# Varying an antibody Fv against an Acinetobacter helix-turn-helix protein

The target was a helix-turn-helix domain-containing protein from Acinetobacter: MLDKKFFNTPLGLKHILAYELYVTHGLYQKDIAKFLGCSNNTVANYVKKLNKYKHLNDFKVLIEAKSDQVKDALIQINNSTNFPIS

The starting Fv, numbered sequentially along each chain, was: VH: QVQLQQSGPRLVRPSQTLSLTCAISGDSLTSDRIYWNWIRQSPSRGLEWLGYTLYAGSFGNDYAVSVKSRITVNPDTSRNQFTLQLNSVTPEDTALYYCARAVLHTVFDYWGQGTLVTVSS VL: QSALTQPASVSGSPGQSITISCTGTSSDIGAYNSVSWYQQHPDKAPKVLLYYVDIRASGVSSRFSGSKSGNTASLTISGLQAEDQADYHCSSRTTSGQIVFGGGTKLTVL

Structure prediction before any mutation:
Amino acid sequence: MLDKKFFNTPLGLKHILAYELYVTHGLYQKDIAKFLGCSNNTVANYVKKLNKYKHLNDFKVLIEAKSDQVKDALIQINNSTNFPIS
Amino acid sequence: QVQLQQSGPRLVRPSQTLSLTCAISGDSLTSDRIYWNWIRQSPSRGLEWLGYTLYAGSFGNDYAVSVKSRITVNPDTSRNQFTLQLNSVTPEDTALYYCARAVLHTVFDYWGQGTLVTVSS
Amino acid sequence: QSALTQPASVSGSPGQSITISCTGTSSDIGAYNSVSWYQQHPDKAPKVLLYYVDIRASGVSSRFSGSKSGNTASLTISGLQAEDQADYHCSSRTTSGQIVFGGGTKLTVL
């Protein structure tokens, strides 16, 4: 059962970002970890946790709903900025 | 603001080692998450990625399969420079060589001026 | 023998739109949304236009846009101008950690 309420929290968003940046966009975990302000192991755990939902339609809808935040993260990483609230 | 200045010889004989230097200003070789690359360009092959050095607690490297047995990319933190060494060159290595910075490992946002290297007897 | 296939040349008139294709495989363009596009004027280093398929680099005109479907990425230039006459290169990451480029496309503005 996908907890949609969790993914609207900052921690939930970090899970989505870790998954999409790694799986969909092919960034290395070390680069994602630096951006999210966490360890490589934390990124791996976020990806692993979400990977079990990858086939669910509700998960695919959730990922699409966060596509703007993923794009903003890529822009922020390219501009050499940390993950800010903005 | 970031500038990459290349230097090195323009003529190299077959079987010798091609050696080029890229000096960085406006950024640091030890900046976290920054990939420092060499890329070459020729009429027959177009742009060809050769490899990078990356600082993440220590320096690591990755190289293109086509040159992996002959290439080394060496960081020099005291001079804020990195070098390309390509061993056992042939005329097929004649190309315009660039150094390039990448924050995202496939996105080259700053390039050196280019060095045309001719491999000929 | 580039890993990614681009047309050798394309042409268009001022004000028109043109599209440059970049075709790879399921192990590069098809695997990740990692396509970048570069513009190169004569005797100059390449300049990044787009990254991660459709994100414009800072200062790049909104006339440049990108898309991807399956193993093919596309660069579209709308409102074509004389200054757009240049070589255009695509690049992608591979599943083996390599970076590959297309062979380049010469755009002529007639």
């Amino acid at each position: 059962m996908l907890d949609k309420k969790f993914f609207n929290t900052p921690l939930g968003l970090k899970h989505i970002l870790a998954y999409e940046l790694y799986v969909t966009h092919g960034l290395y975990q070390k680069d994602i970890a630096k951006f999210l302000g966490c360890s490589n192991n934390t990124v791996a755990n976020y990806v692993k946790k979400l990977n079990k939902y990858k086939h669910l339609n509700d998960f695919k809808v959730l990922i699409e709903a966060k596509s703007d935040q993923v794009k903003d993260a890529l822009i922020q990483i390219n501009n050499s900025t940390n993950f800010p609230i903005s | 603001q970031v500038q990459l200045q290349q230097s090195g010889p323009r003529l190299v004989r077959p079987s010798q080692t091609l050696s080029l230097t890229c000096a960085i200003s406006g950024d640091s070789l030890t900046s976290d998450r920054i990939y420092w690359n060499w890329i070459r360009q020729s009429p027959s092959r177009g742009l060809e990625w050769l490899g990078y050095t990356l600082y993440a607690g220590s320096f690591g490297n990755d190289y293109a399969v086509s040159v992996k047995s002959r290439i080394t990319v060496n960081p020099d933190t005291s001079r804020n420079q990195f070098t390309l060494q390509l061993n056992s060159v042939t005329p097929e290595d004649t190309a315009l060589y660039y150094c390039a910075r990448a924050v995202l490992h496939t996105v080259f946002d700053y390039w050196g001026q280019g060095t045309l290297v001719t491999v000929s007897s | 023998q580039s890993a990614l296939t681009q047309p050798a040349s394309v042409s268009g008139s001022p004000g028109q739109s043109i599209t440059i294709s970049c075709t790879g495989t399921s192990s590069d363009i098809g695997a990740y949304n990692s396509v970048s596009w570069y513009q190169q004027h004569p005797d100059k280093a390449p300049k990044v236009l787009l990254y991660y398929v459709d994100i414009r680099a800072s200062g790049v005109s909104s006339r440049f846009s990108g898309s991807k479907s399956g193993n093919t990425a596309s660069l579209t230039i709308s409102g074509l101008q004389a200054e757009d006459q240049a070589d255009y290169h695509c690049s992608s990451r591979t599943t083996s950690g390599q970076i590959v480029f297309g062979g380049g496309t010469k755009l002529t503005v007639l």

All structures, and all effects on binding, came from computation rather than measurement.

## Heavy CDR1 and the contacts around target Ile77

The first candidate changed heavy aspartate 32 to glutamine, heavy arginine 33 to aspartate and light aspartate 54 to tyrosine. Heavy Asp32 had formed a salt bridge with target Lys34, heavy Arg33 had rested against target Asp31 and Lys34, and light Asp54 had grazed target Lys71.

It scored far below the starting design, which remained the incumbent, and gave no reliable model of the complex. Losing a salt bridge while placing an acid beside target Asp31 may have contributed.

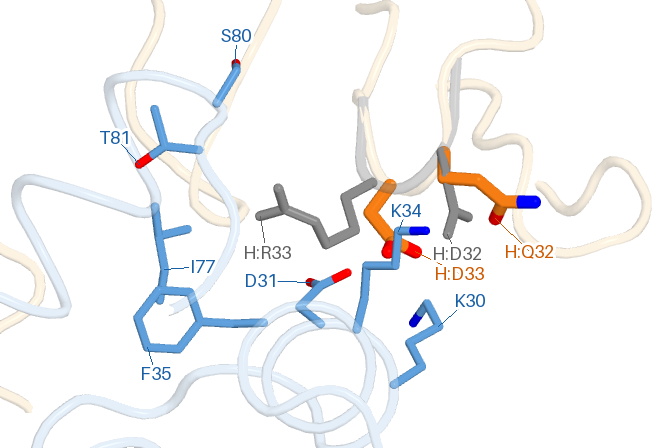
Heavy aspartate 32 to glutamine and arginine 33 to aspartate, overlaid on the incumbent's pose near target Asp31 and Lys34, with old side chains gray, new ones orange and target residues blue. Throughout, dashed lines are the polar contacts of just the one model drawn; the description keeps to bonds found in a majority of the models.

Next, heavy valine 103 to isoleucine was paired with light isoleucine 55 to valine. Heavy Val103 had contacted target Ile77 and Asn78, while light Ile55 had lain against target Lys71, Leu74 and Ile75.

The result was a large predicted loss, with no dependable placement of the antibody. Shortening light Ile55 may have loosened its hydrophobic contacts, although the effect was not isolated.

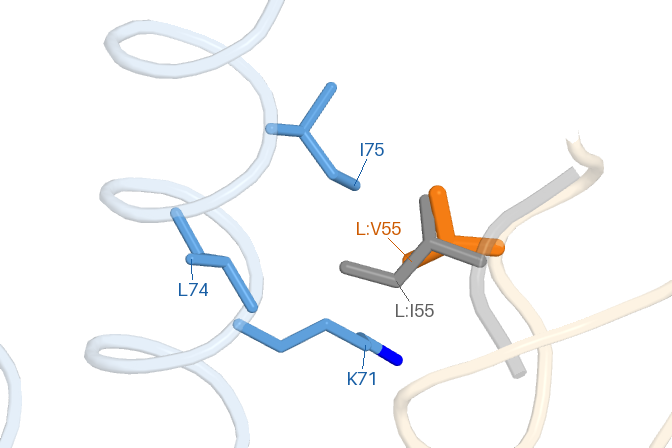
Light isoleucine 55 to valine, with target Lys71, Leu74 and Ile75.

Another candidate combined heavy arginine 33 to glutamate with heavy tyrosine 52 to valine. The arginine had met target Asp31 and Lys34, and the tyrosine had only brushed target Tyr28.

This pair underperformed badly in silico, and its binding geometry was uncertain. Repulsion between the glutamate and target Asp31 was one plausible cause.

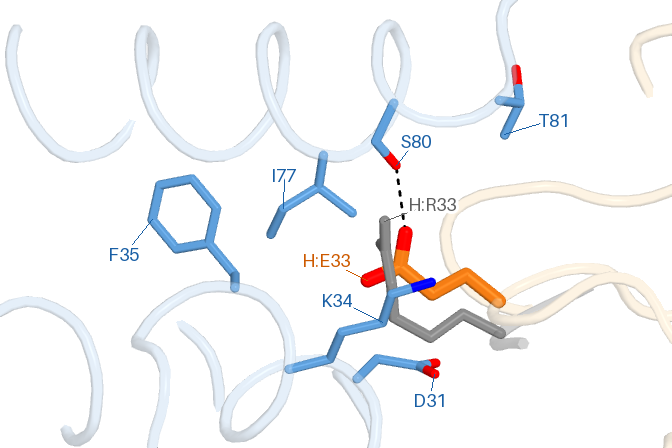
Heavy arginine 33 to glutamate, with target Asp31, Lys34 and Phe35.

Heavy aspartate 32 to isoleucine and heavy arginine 33 to phenylalanine replaced both the salt bridge to target Lys34 and the arginine's contacts with target Asp31 and Lys34.

The candidate was predicted to bind much more weakly, and no trustworthy complex emerged. Isoleucine may have been a poor neighbor for the lysine's charged tip.

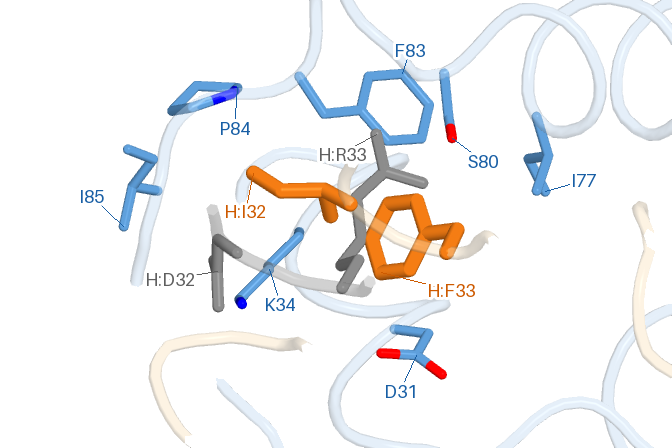
Heavy aspartate 32 to isoleucine and arginine 33 to phenylalanine, with target Asp31, Lys34 and Ile77.

## Light CDR1 beside target Thr24 and His25

Heavy leucine 54 to isoleucine came with light tyrosine 32 to histidine and light asparagine 33 to serine. The leucine had touched target Lys30, and the tyrosine target His25 and Gly26. Light Asn33 had contacted target Thr24 and His25, with a backbone-to-backbone hydrogen bond to the threonine.

Together they scored far below the incumbent. Without a credible pose, contacts could not explain the loss.

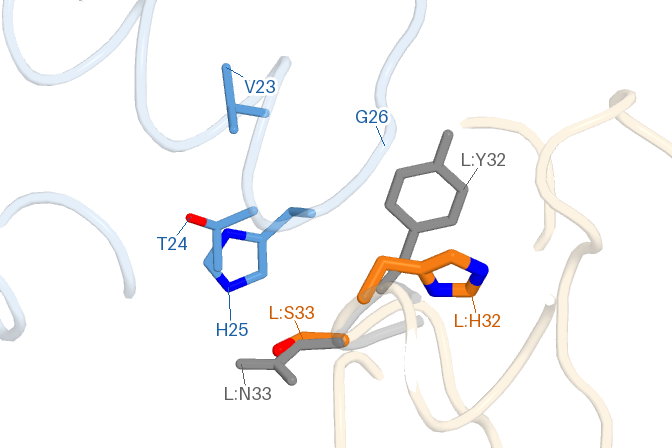
Light tyrosine 32 to histidine and asparagine 33 to serine, overlaid on the incumbent's pose near target Thr24, His25 and Gly26.

The next candidate changed heavy tyrosine 35 to isoleucine, light asparagine 33 to aspartate and light tyrosine 52 to proline. Heavy Tyr35 had lain against target Tyr28 and Asp31, hydrogen bonding to the latter. Light Asn33 had met target Thr24 and His25, and light Tyr52 had covered target His25, Leu27 and Leu74.

The set was predicted to be strongly deleterious and left the complex unresolved. Removing both rings probably cost packing, and proline may have distorted its loop.

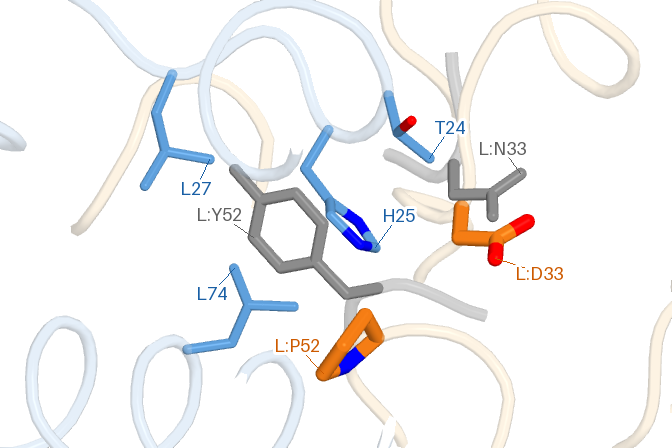
Light asparagine 33 to aspartate and tyrosine 52 to proline, with target Thr24, His25, Leu27 and Leu74.

Light asparagine 33 to serine was then paired with light glycine 97 to tyrosine. The asparagine had adjoined target Thr24 and His25, while the glycine had scarcely reached target Tyr28.

A large predicted loss followed, again without a settled pose. Every candidate replacing light Asn33 had fared poorly, suggesting that its side chain mattered, though it was never changed alone.

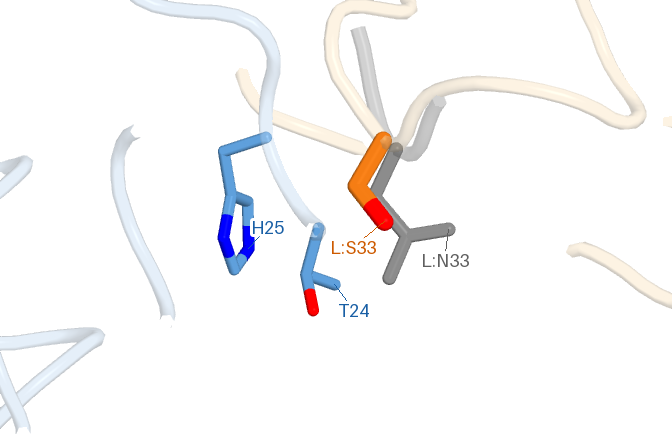
Light asparagine 33 to serine, overlaid on the incumbent's pose near target Thr24 and His25.

## Heavy position 33 and the CDR3 loops

One candidate combined heavy aspartate 32 to asparagine, heavy arginine 33 to phenylalanine and heavy valine 103 to isoleucine. On the target, the aspartate had paired with Lys34, the arginine had touched Asp31 and Lys34, and the valine had met Ile77 and Asn78.

It outperformed the starting design in silico and became the incumbent. Heavy Asn32 touched target Lys34 without a salt bridge. Heavy Phe33 kept the arginine's partners and added target Phe35, Ile77 and Thr81, while heavy Ile103 kept the valine's. Heavy Leu104 traded target Asn78 for Asp31.

The ring's reach into a hydrophobic patch may have helped. Yet heavy Phe33 and Ile103 had each appeared in a losing candidate, so the accompanying substitutions evidently mattered.

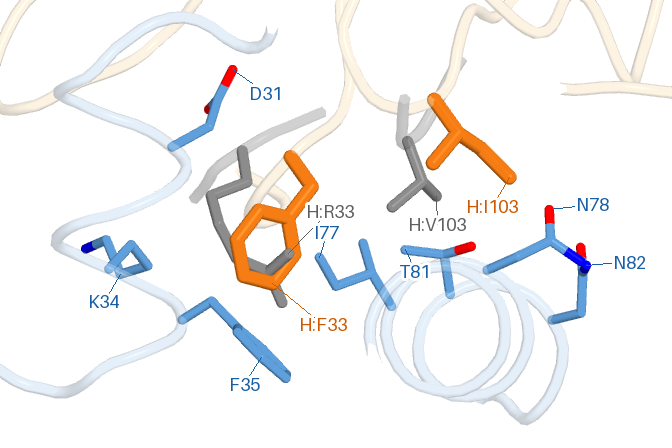
Heavy arginine 33 to phenylalanine and valine 103 to isoleucine, with target Phe35, Ile77, Asn78 and Thr81.

On this background came heavy phenylalanine 33 to tryptophan, light serine 34 to leucine and light arginine 93 to tyrosine. The phenylalanine had occupied the patch just described, and the serine had skimmed target His25. The arginine had contacted target Tyr28 and hydrogen bonded to the backbone of target Gly26.

Predicted binding was much weaker, and the antibody could not be placed reliably. Crowding by larger side chains or loss of the hydrogen bond could have been responsible.

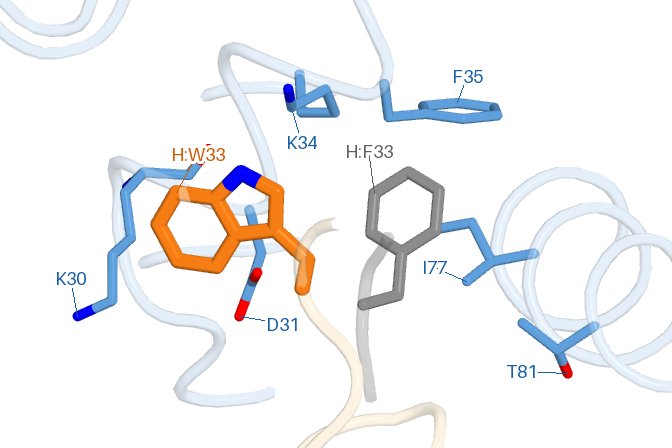
Heavy phenylalanine 33 to tryptophan, overlaid on the incumbent's pose near target Lys34, Phe35 and Ile77.

## Heavy CDR2 facing target Lys30 and Lys34

Heavy asparagine 32 to aspartate, a return to the starting residue, was joined by heavy alanine 56 to aspartate. The asparagine had rested on target Lys34, and the alanine had made marginal contact with target Lys30.

The pair brought a predicted gain and was carried forward. Both aspartates formed salt bridges with target Lys34, and heavy Asp56 also lay against target Lys30. Elsewhere, light Arg93 gained packing against target Gly26. Matching acids to the lysines was the likely benefit.

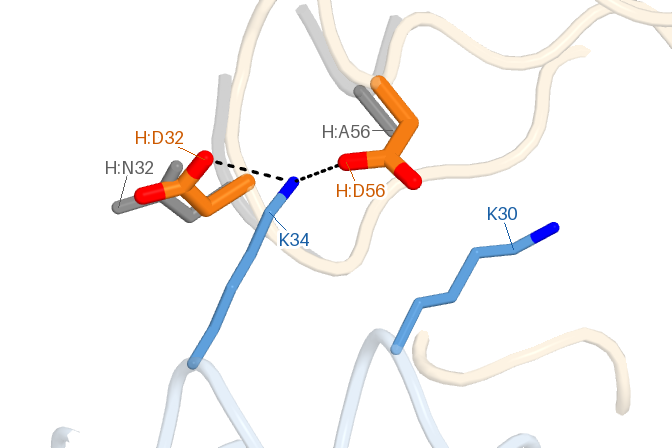
Heavy asparagine 32 to aspartate and alanine 56 to aspartate, with target Lys30 and Lys34.

The following candidate changed heavy glycine 26 to tryptophan and heavy leucine 54 to aspartate. The glycine had made no consistent target contact, whereas the leucine had leaned on target Lys30.

It scored above the incumbent and replaced it. Heavy Asp54 formed a salt bridge with target Lys30, heavy Tyr35 gained contact with that lysine, and heavy Tyr52 hydrogen bonded to target Tyr28. Heavy Trp26 found no lasting partner on the target, so charge pairing seemed the likelier explanation, though the substitutions were not separated.

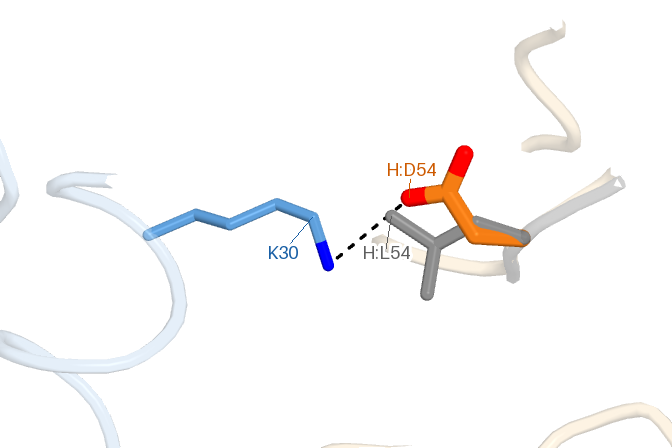
Heavy leucine 54 to aspartate, with target Lys30.

Heavy aspartate 56 to asparagine was tried with heavy aspartate 109 to glutamine and light tyrosine 51 to leucine. Heavy Asp56 had engaged target Lys30 and Lys34, heavy Asp109 had grazed target Thr81, and light Tyr51, a framework residue, had touched target Asn78.

The combination was predicted to be neutral, and the incumbent stayed. Heavy Asn56 still touched target Lys30 and hydrogen bonded to Lys34, perhaps compensating for the salt bridge. Heavy Gln109 and light Leu51 only brushed target Asn78. Heavy Tyr52 lost its bond to target Tyr28, and light Tyr52 its contact with target His25.

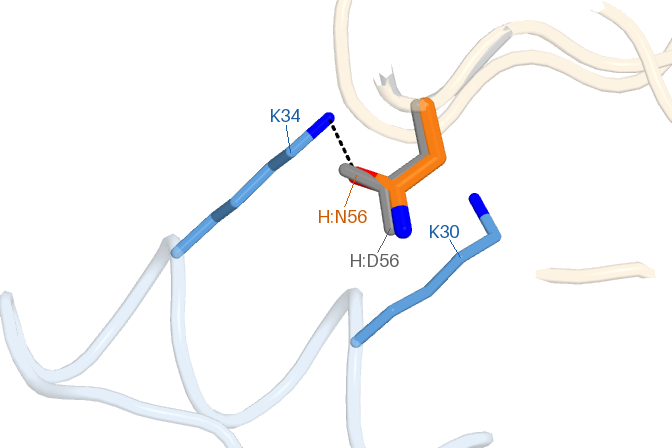
Heavy aspartate 56 to asparagine, with target Lys30 and Lys34.

## Aromatic contacts and the base of heavy CDR3

Heavy arginine 101 to lysine accompanied light tyrosine 52 to phenylalanine. The arginine had hydrogen bonded to the backbone of target Thr81, and the tyrosine had covered target His25, Leu27 and Leu74.

This candidate scored about level with the incumbent and was not kept. Both new residues preserved those contacts, suggesting that lysine was an adequate donor and the tyrosine hydroxyl dispensable.

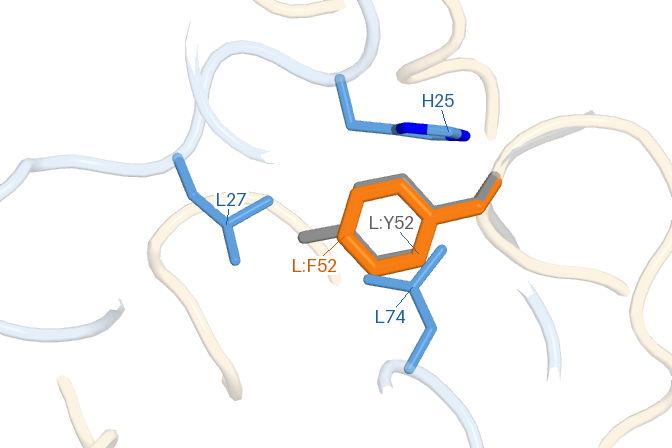
Light tyrosine 52 to phenylalanine, with target His25, Leu27 and Leu74.

Another set comprised heavy phenylalanine 33 to isoleucine, light tyrosine 51 to phenylalanine and light tyrosine 52 to histidine. Heavy Phe33 had contacted target Asp31, Lys34, Phe35 and Ile77. Light Tyr51 had met target Asn78, and light Tyr52 target His25, Leu27 and Leu74.

Predicted binding was essentially unchanged, so the incumbent stood. Heavy Ile33 reached only target Asp31 and Lys34, and light Phe51 retained target Asn78. Light His52 touched target His25 and Leu74, hydrogen bonding to the former. Heavy Tyr35 lost its packing against target Lys30, and heavy Tyr52 its bond to target Tyr28. Either the new bond offset these losses, or heavy Phe33's extra reach mattered less than it appeared to.

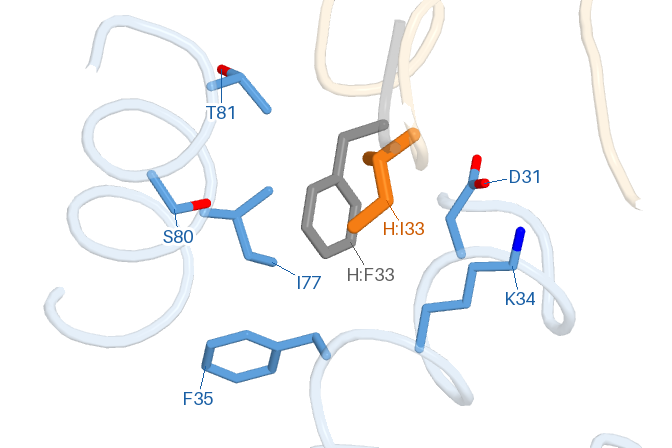
Heavy phenylalanine 33 to isoleucine, with target Asp31, Lys34, Phe35 and Ile77.

A further candidate changed heavy phenylalanine 33 to asparagine, heavy tyrosine 35 to glutamate and heavy arginine 101 to leucine. The phenylalanine had spanned target Asp31, Lys34, Phe35 and Ile77. The tyrosine had touched target Tyr28 and hydrogen bonded to target Lys30 and Asp31, and the arginine had bonded to the backbone of target Thr81.

It underperformed the incumbent by a wide margin in silico. Heavy Asn33 and Leu101 hardly reached target Lys34 and Phe83, respectively, while heavy Glu35 sat close to the like-charged target Asp31. Heavy Tyr52 lost its bond to target Tyr28, and heavy Asp56 its packing against target Lys30. Repulsion probably compounded the lost contacts.

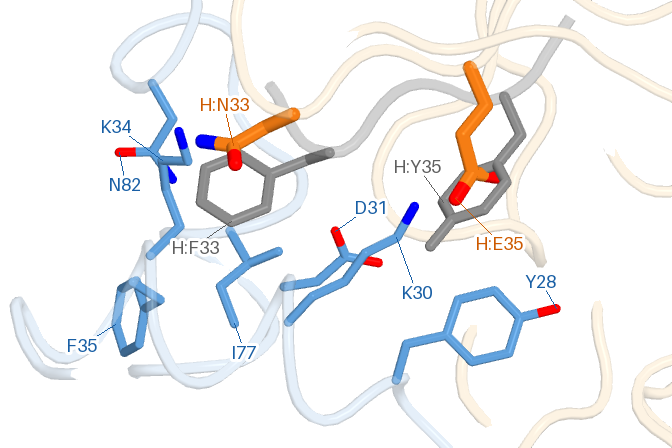
Heavy phenylalanine 33 to asparagine and tyrosine 35 to glutamate, with target Tyr28, Lys30, Asp31 and Lys34.

## The whole interface

The best design carried heavy Trp26, Phe33, Asp54, Asp56 and Ile103 with an unchanged light chain, and scored far above the start in silico: VH: QVQLQQSGPRLVRPSQTLSLTCAISWDSLTSDFIYWNWIRQSPSRGLEWLGYTDYDGSFGNDYAVSVKSRITVNPDTSRNQFTLQLNSVTPEDTALYYCARAILHTVFDYWGQGTLVTVSS VL: QSALTQPASVSGSPGQSITISCTGTSSDIGAYNSVSWYQQHPDKAPKVLLYYVDIRASGVSSRFSGSKSGNTASLTISGLQAEDQADYHCSSRTTSGQIVFGGGTKLTVL

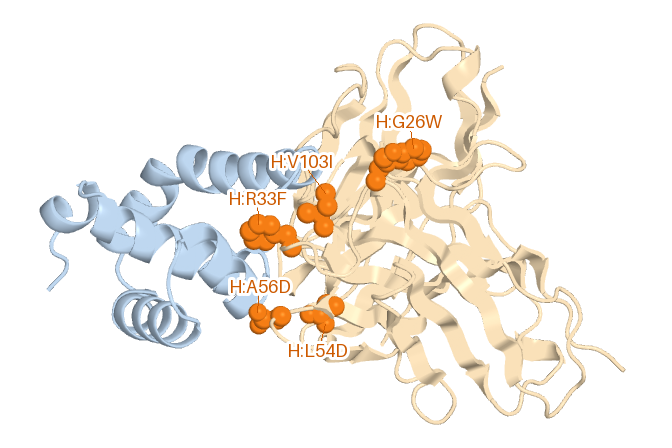
The final complex, with the target pale blue, the binder pale orange and side chains that differ from the start as orange spheres.

The predictions favored acids at heavy positions 32, 54 and 56, facing target Lys30 and Lys34, although asparagine was tolerated at 32 and 56. They also favored phenylalanine or isoleucine at heavy 33, tyrosine at heavy 35, arginine or lysine at heavy 101, and aliphatic side chains at heavy 103 and 104 near target Ile77 and Asn78. On the light chain, the better designs kept Tyr32, Asn33 and Arg93 along target residues 24 to 26, a ring at position 52, and Ile55 against target Leu74 and Ile75.

The predictions disfavored candidates with acids at heavy 33 or 35 near target Asp31, isoleucine at heavy 32, tryptophan at heavy 33, proline at light 52 or a replacement for light Asn33. Because substitutions always came in groups, each of these preferences remained an inference.